User: The target is a MarR family winged helix-turn-helix transcriptional regulator from Devosiaceae, possibly just one domain of it: MSNSMSALRRLIRANLLFIDHQREINAALMNTFLGVATYCNDPDIKDPLSIKELAKRLDLAPSTVSRHLRYLGHWQRKGVPGMGLVETMRSPHDDRAKHVRLTPEGEALLVRLMRILD

The starting design is a 70-residue minibinder: MDLREMTLEELEERASEFAARVAAGDLTEESVEYGFELFSVEREAARDDYPAHEKSWRIFQEFLAPVRRR

Predicted structure:
Amino acid sequence: MSNSMSALRRLIRANLLFIDHQREINAALMNTFLGVATYCNDPDIKDPLSIKELAKRLDLAPSTVSRHLRYLGHWQRKGVPGMGLVETMRSPHDDRAKHVRLTPEGEALLVRLMRILD
Amino acid sequence: MDLREMTLEELEERASEFAARVAAGDLTEESVEYGFELFSVEREAARDDYPAHEKSWRIFQEFLAPVRRR
């Protein structure tokens, strides 16, 4: 058994976990999910990260992140369901601000992912 | 009874009781899988009721805390 390849095997398993959710997933879409989990999913956050700020951290265009959040969310577009992994809620303090956070399905995926990477 | 046949009030009560049991130590693979399903159904039932949706989310965090620690 070679330990030098275990990190690569864990990465392969992590990729397969996302592919099982969406066959046509790509790295940028995966990174948007990871960005939400990392930067937007803290229950103590009082100032939600804007889509523009999230996009800056991910090195993606804001329009790309907005499209990704639709794919990851409830509706990809009218009549076409998304993956159901994230949700957007209005801020109680500012109607313009959106709170992006993981759904129960998104949290389940993150738990499985963290166990693979552990 | 199928969780999808329950009212929102029934789902909220079930979810609160379940989160308390998980916090008290009922933390098995089966209970964790059931928990994710239960909260997924509750969230869908509360989708258009903002106060209920926020309540569901807070109870879900109580369930998640021990799940994340194991």

How does it sit on the target?

Model: All structures here are computed, so every effect on binding is a prediction. The binder uses its second and third helices. Its F36, F39, F60 and L64 cover the target helix around P104, E107 and A108, while Y50 rests on target M89 and W57 on target P43 and R101. Binder R43, E54 and R68 form salt bridges with target E87, R101 and E107, respectively. This design is the first reference, and any mutant that improves on the reference takes its place.

User: Is a mutant with E54→Q, R68→E and R70→E predicted to strengthen or weaken binding?

Model: Predicted to weaken it greatly, with no reliable placement on the target. The replacements remove the charges that pair with target R101 and E107, and put an acid where it could repel E107. That may outweigh relieving the repulsion between binder R70 and target R115, but their effects cannot be separated.

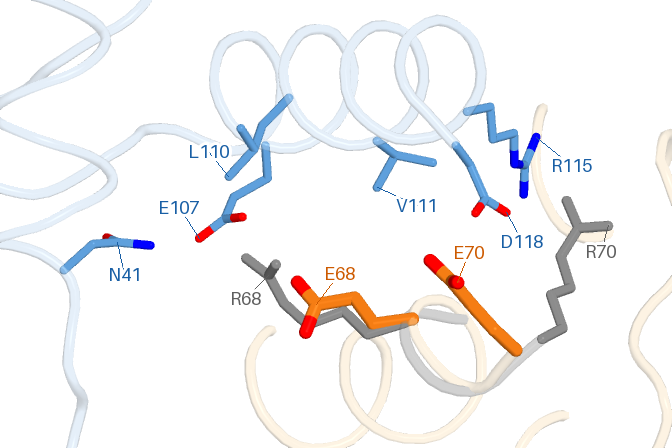
R68→E and R70→E overlaid on the reference pose near target E107 and R115, with old side chains gray, new ones orange and target residues blue. Dashes in these pictures mark polar contacts in a single prediction; some don't hold up in repeat predictions, and the text doesn't count them.

User: Were the binder to carry F39→K and F60→L, how would it fare?

Model: Likely far worse than the reference, and its position becomes uncertain. Both phenylalanines lie against target P104. A charged lysine seems a poor partner for that nonpolar ring, though the smaller leucine could also matter.

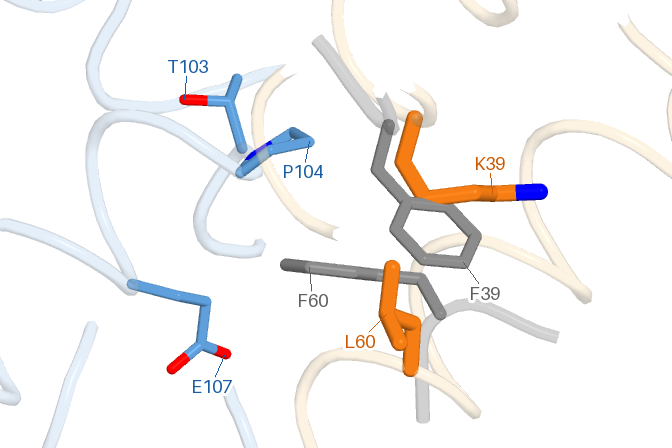
F39→K and F60→L overlaid on the reference pose beside target P104 and E107.

User: How would you describe the impact of F60→L alone?

Model: Positive, most likely, and it becomes the reference. Leucine only grazes target P104 and leaves E107. Binder F36 now reaches P104, while R47 loses its hydrogen bond to target H74. These shifts do not clearly explain the gain, but the result points to F39→K as the trouble in the previous mutant.

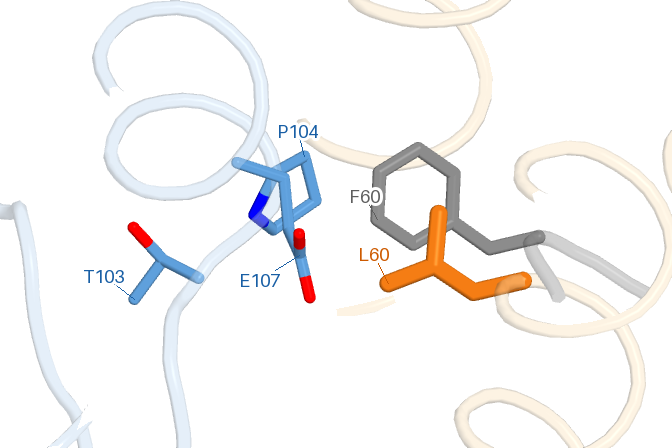
F60→L beside target T103, P104 and E107.

User: Should E29→A, R47→H and Q61→E together strengthen or weaken binding?

Model: They are predicted to weaken it sharply, leaving no dependable pose. In the reference, E29 brushes target R115, R47 brushes target H74 and M89, and Q61 leans on target P43. Such modest contacts do not explain so large a drop.

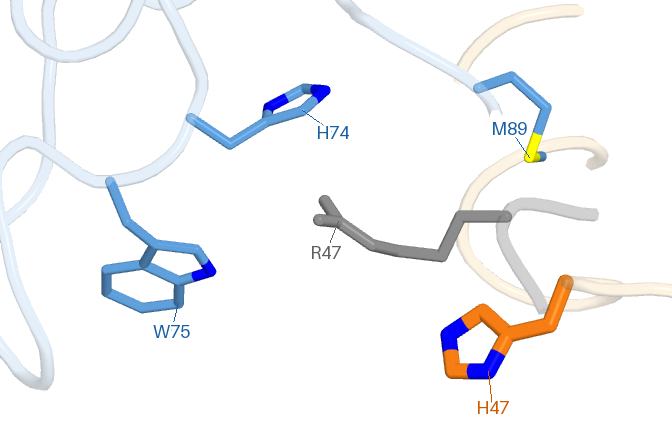
R47→H overlaid on the reference pose near target H74 and M89.

User: How would a binder with Y50→M fare?

Model: Likely far worse, with no convincing fit. The tyrosine lies along target M89, R90, S91 and P92, where a strand runs into a loop. Methionine is also hydrophobic, but presumably cannot supply the broad, flat face of a ring.

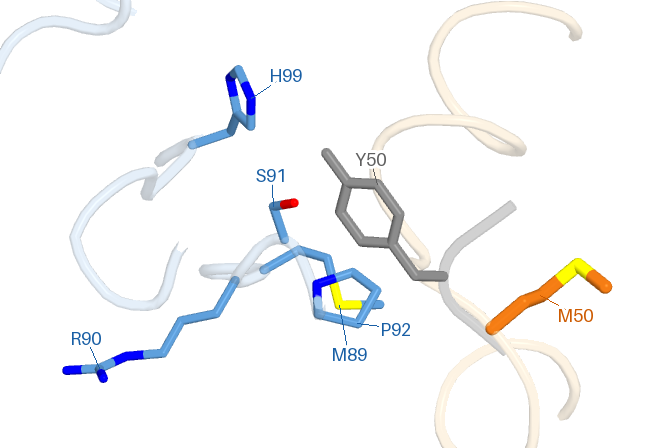
Y50→M overlaid on the reference pose beside target M89 through P92.

User: What is the impact of E29→G, F39→L and R43→A?

Model: Strongly negative, most likely, and the binder finds no settled position. F39 and R43 both touch target P104, and R43 also pairs with target E87. Shrinking both may uncover the proline, while glycine at 29 could loosen the second helix. No single replacement can be blamed.

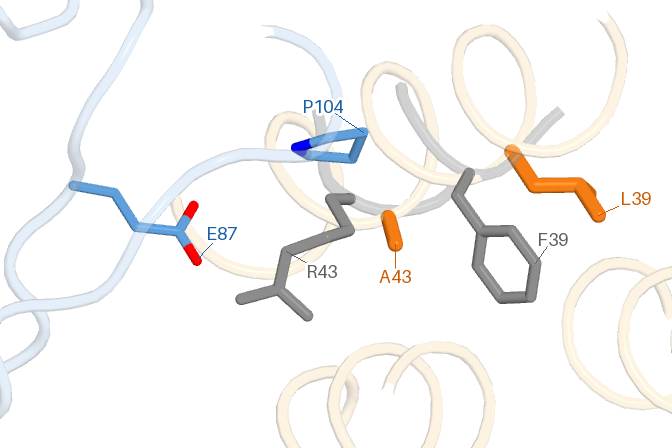
R43→A and F39→L overlaid on the reference pose near target E87 and P104.

User: Does Y50→E strengthen or weaken predicted binding?

Model: It weakens predicted binding greatly, again without a trustworthy pose. Glutamate puts a charge where the ring covered target M89 through P92. With methionine also faring badly, the ring's shape seems the likely requirement.

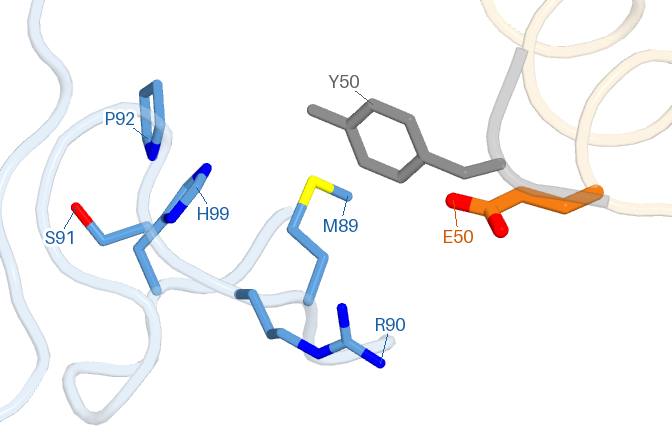
Y50→E beside target M89 through P92.

User: How would the binder do with E44→F, E54→Y and R68→Y?

Model: Likely far worse, with its placement unresolved. E44 has no lasting target contact, but E54 and R68 pair with target R101 and E107, and tyrosines cannot form those salt bridges. That may be the cost, although the new phenylalanine could contribute.

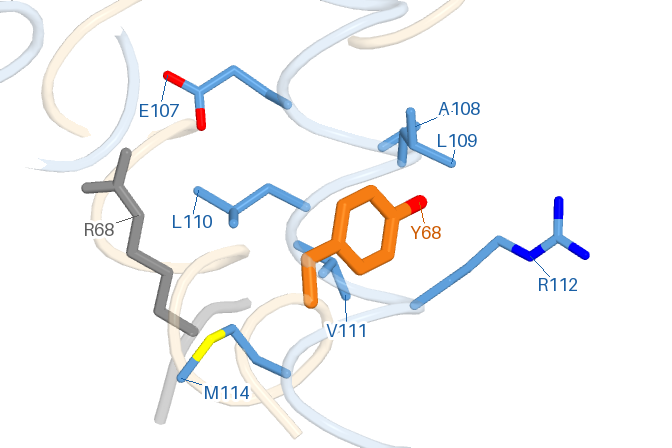
R68→Y overlaid on the reference pose near target E107 and V111.

User: What effect does S40→N have?

Model: A large negative one, most likely. Serine hydrogen-bonds to target E105, whereas asparagine loses that bond and rests against target P104. Binder H53 gains contact with target E87, and R43 moves away from target R101, without making up the loss. The short hydroxyl side chain seems to have the right reach for E105.

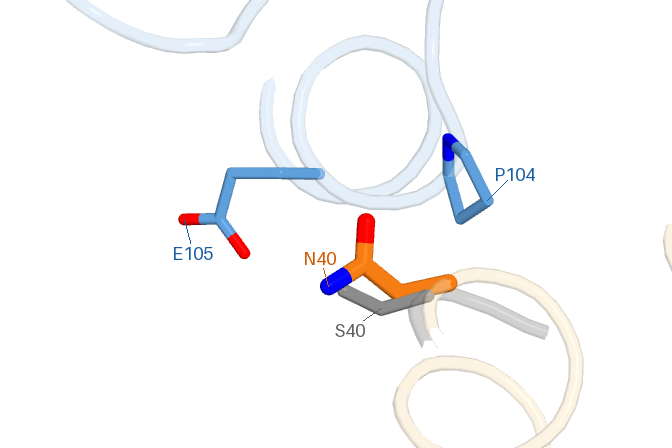
S40→N beside target P104 and E105.

User: Is W57→Y expected to strengthen or weaken binding?

Model: Expected to strengthen it, so it is carried forward. Tyrosine keeps tryptophan's contacts with target P43 and R101 and adds hydrogen bonds to target N41 and the backbone of D42. Binder R58 also reaches P43 and pairs with target D44. A smaller ring tipped with a hydroxyl appears to suit this polar loop.

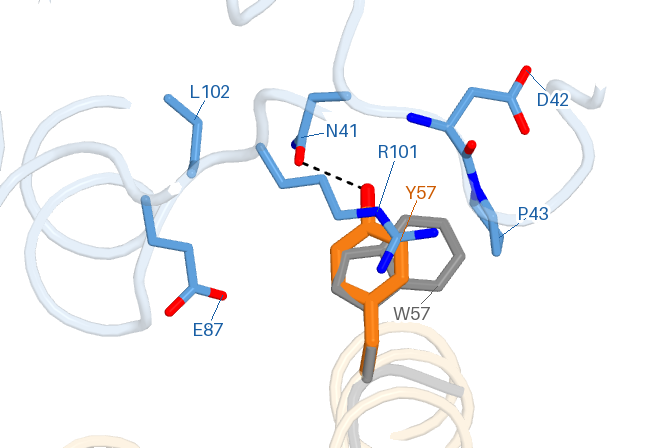
W57→Y among target N41, D42, P43 and R101.

User: How would R43→M with L60→F compare with that reference?

Model: Likely better, and both are kept. Methionine holds on to target P104, giving up the salt bridge to target E87 but also the like-charge encounter with target R101. The restored F60 touches target P104 and E107. Binder E29 and E33 gain salt bridges to target R115 and R112, F36 shifts from P104 to target V111, and Y50 loses some loop contact. This mutant alone cannot show which replacement helps.

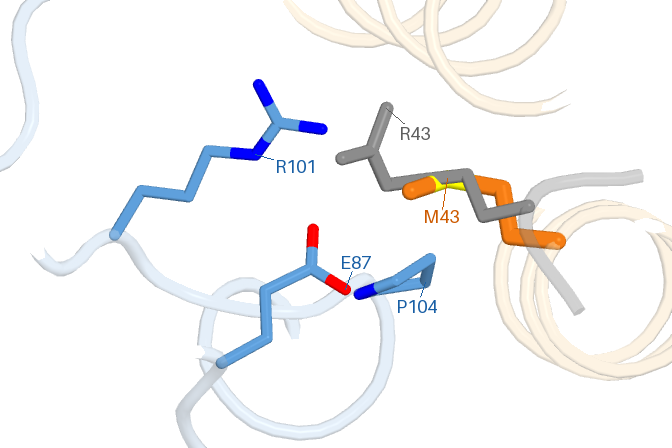
R43→M near target E87, R101 and P104.

User: How would you describe the impact of H53→Y?

Model: Negative, most likely. Tyrosine keeps the hydrogen bond to target E87 and adds packing against E87 and M89. However, binder Y57 and R58 lose their hold on target P43 and D44. The larger ring may nudge the third helix away from that loop.

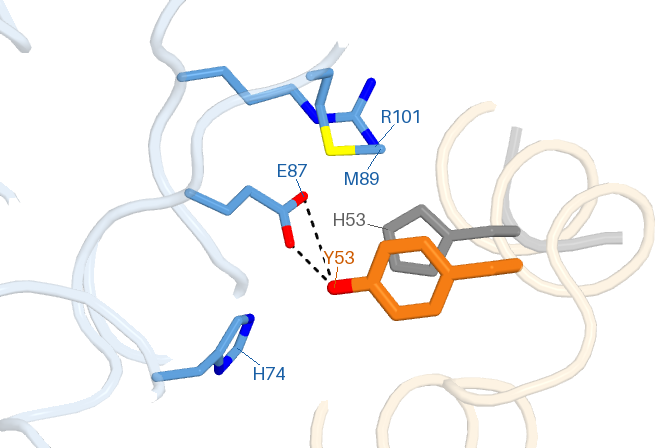
H53→Y beside target E87 and M89.

User: Would F18→V, E44→D and P51→E strengthen or weaken binding?

Model: They are predicted to strengthen it, giving a new reference. Position 18 stays out of the interface, and 44 just skims target H74 either way. E51 makes a hydrogen bond to target H93, where proline had no steady contact. Binder Y50 regains target R90 through P92, while F36 leaves target V111. The new bond is a plausible cause, but it is not isolated.

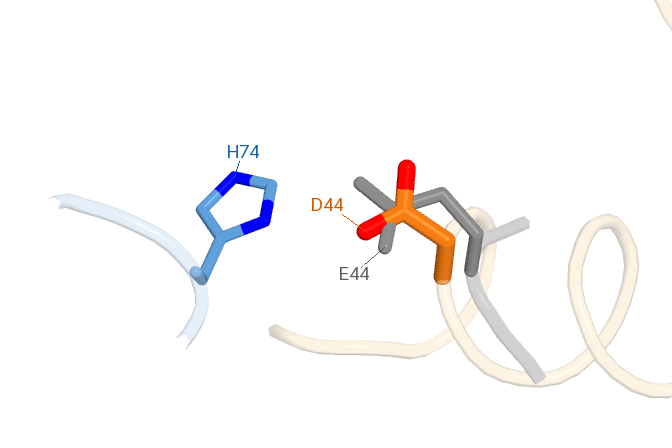
E44→D near target H74.

User: How would a mutant carrying F36→L, E54→A and R68→E fare?

Model: Likely far worse, with no credible bound arrangement. It trims the ring lying on target E107 and A108 and removes the salt bridges to target R101 and E107. Every mutant changing both 54 and 68 fares badly, which suggests that at least one of those pairings matters.

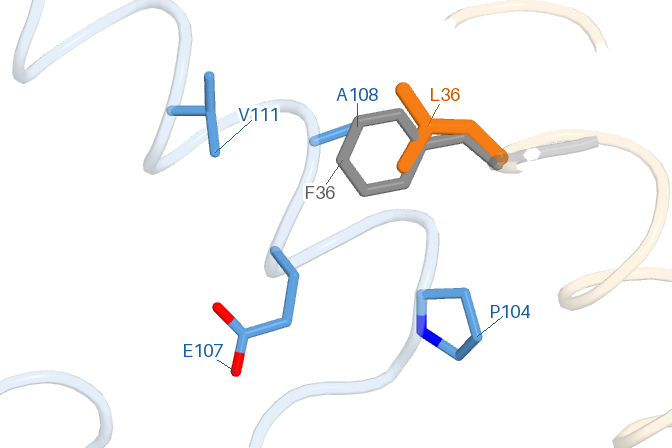
F36→L overlaid on the reference pose near target E107 and A108.

User: What is the impact of F60→L on the present reference?

Model: Negligible, most likely, so F60 stays. Leucine still touches target P104 but loses E107. The replacement that helps the starting design is neutral here, so its value seems to depend on its surroundings. This also hints that R43→M drove the gain when paired with L60→F.

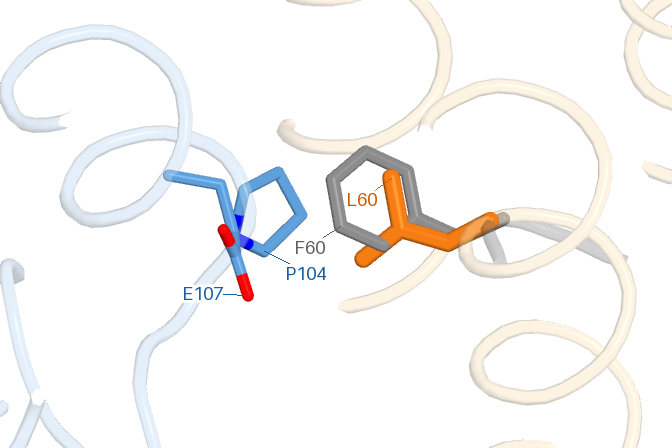
F60→L beside target P104 and E107.

User: Are R47→L and V67→E predicted to strengthen or weaken binding?

Model: Predicted to weaken it greatly. L47 still meets target H74, and E67 keeps valine's contact with target V111 while adding a salt bridge to target R115. Binder Y50 loses target R90. The contacts explain little, though an acid against nonpolar V111 could be costly, as could losing the arginine.

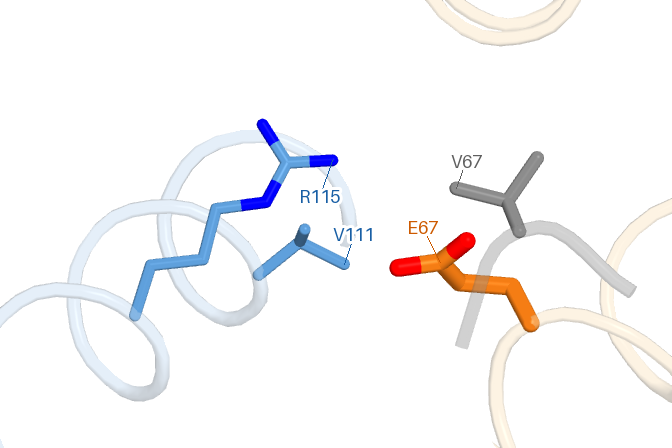
V67→E beside target V111 and R115.

User: How would the binder fare with R47→N, Q61→Y and R70→K?

Model: Likely worse than the reference. The shorter N47 leaves target H74, Y61 retains contact with target P43, and K70 keeps a positive charge near target R115. Binder Y57 shifts to hydrogen-bond with target E87 and the backbone of L102, and both it and R58 let go of P43. Losing H74 or loosening the hold on P43 could account for the decline.

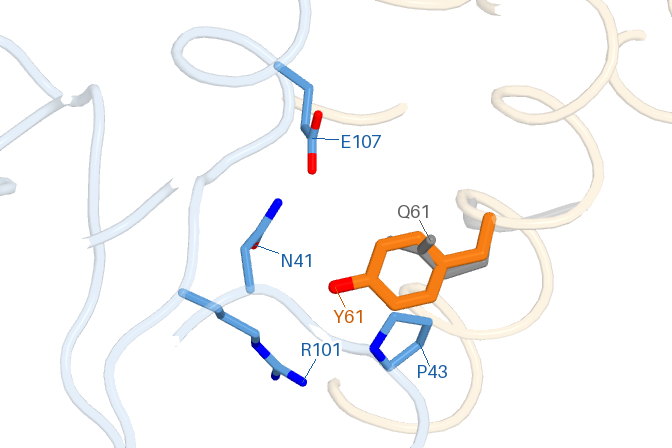
Q61→Y near target N41, P43 and R101.

User: Which design comes out best overall?

Model: The one carrying F18→V, R43→M, E44→D, P51→E and W57→Y, which is predicted to bind far better than the start, with a confidently modelled interface: MDLREMTLEELEERASEVAARVAAGDLTEESVEYGFELFSVEMDAARDDYEAHEKSYRIFQEFLAPVRRR

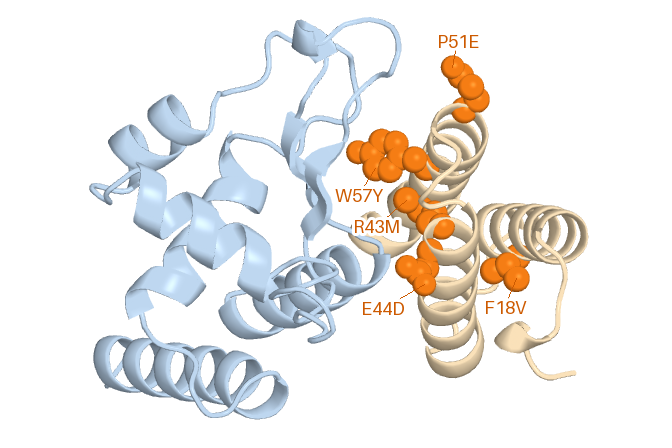
The final complex, with the target pale blue, the binder pale orange and side chains that differ from the start as orange spheres.

User: What does this target want from a binder?

Model: The predictions favor nonpolar cover for the target helix around P104, E107 and A108, supplied by binder F36, F39, M43, L64 and either phenylalanine or leucine at 60, with V67 against target V111. Among single replacements, the clearest preferences are tyrosine at 50 along target M89 through P92, serine at 40 for target E105, histidine at 53 for target E87, and tyrosine at 57. That last ring lies against target P43 and R101 in the final model, although its hydrogen bonds to the loop do not persist.

On weaker evidence from combined replacements, the predictions favor acids at binder 29, 51 and 54 facing target R115, H93 and R101, and arginines at 47 and 68 facing target H74 and E107. They argue against removing the ring at 50, enlarging 40 or 53, placing charge at 39 or 67, and giving up the salt bridges at 54 and 68 together. Extra contacts do not guarantee better predicted binding, especially when the hold on target P43 loosens in exchange.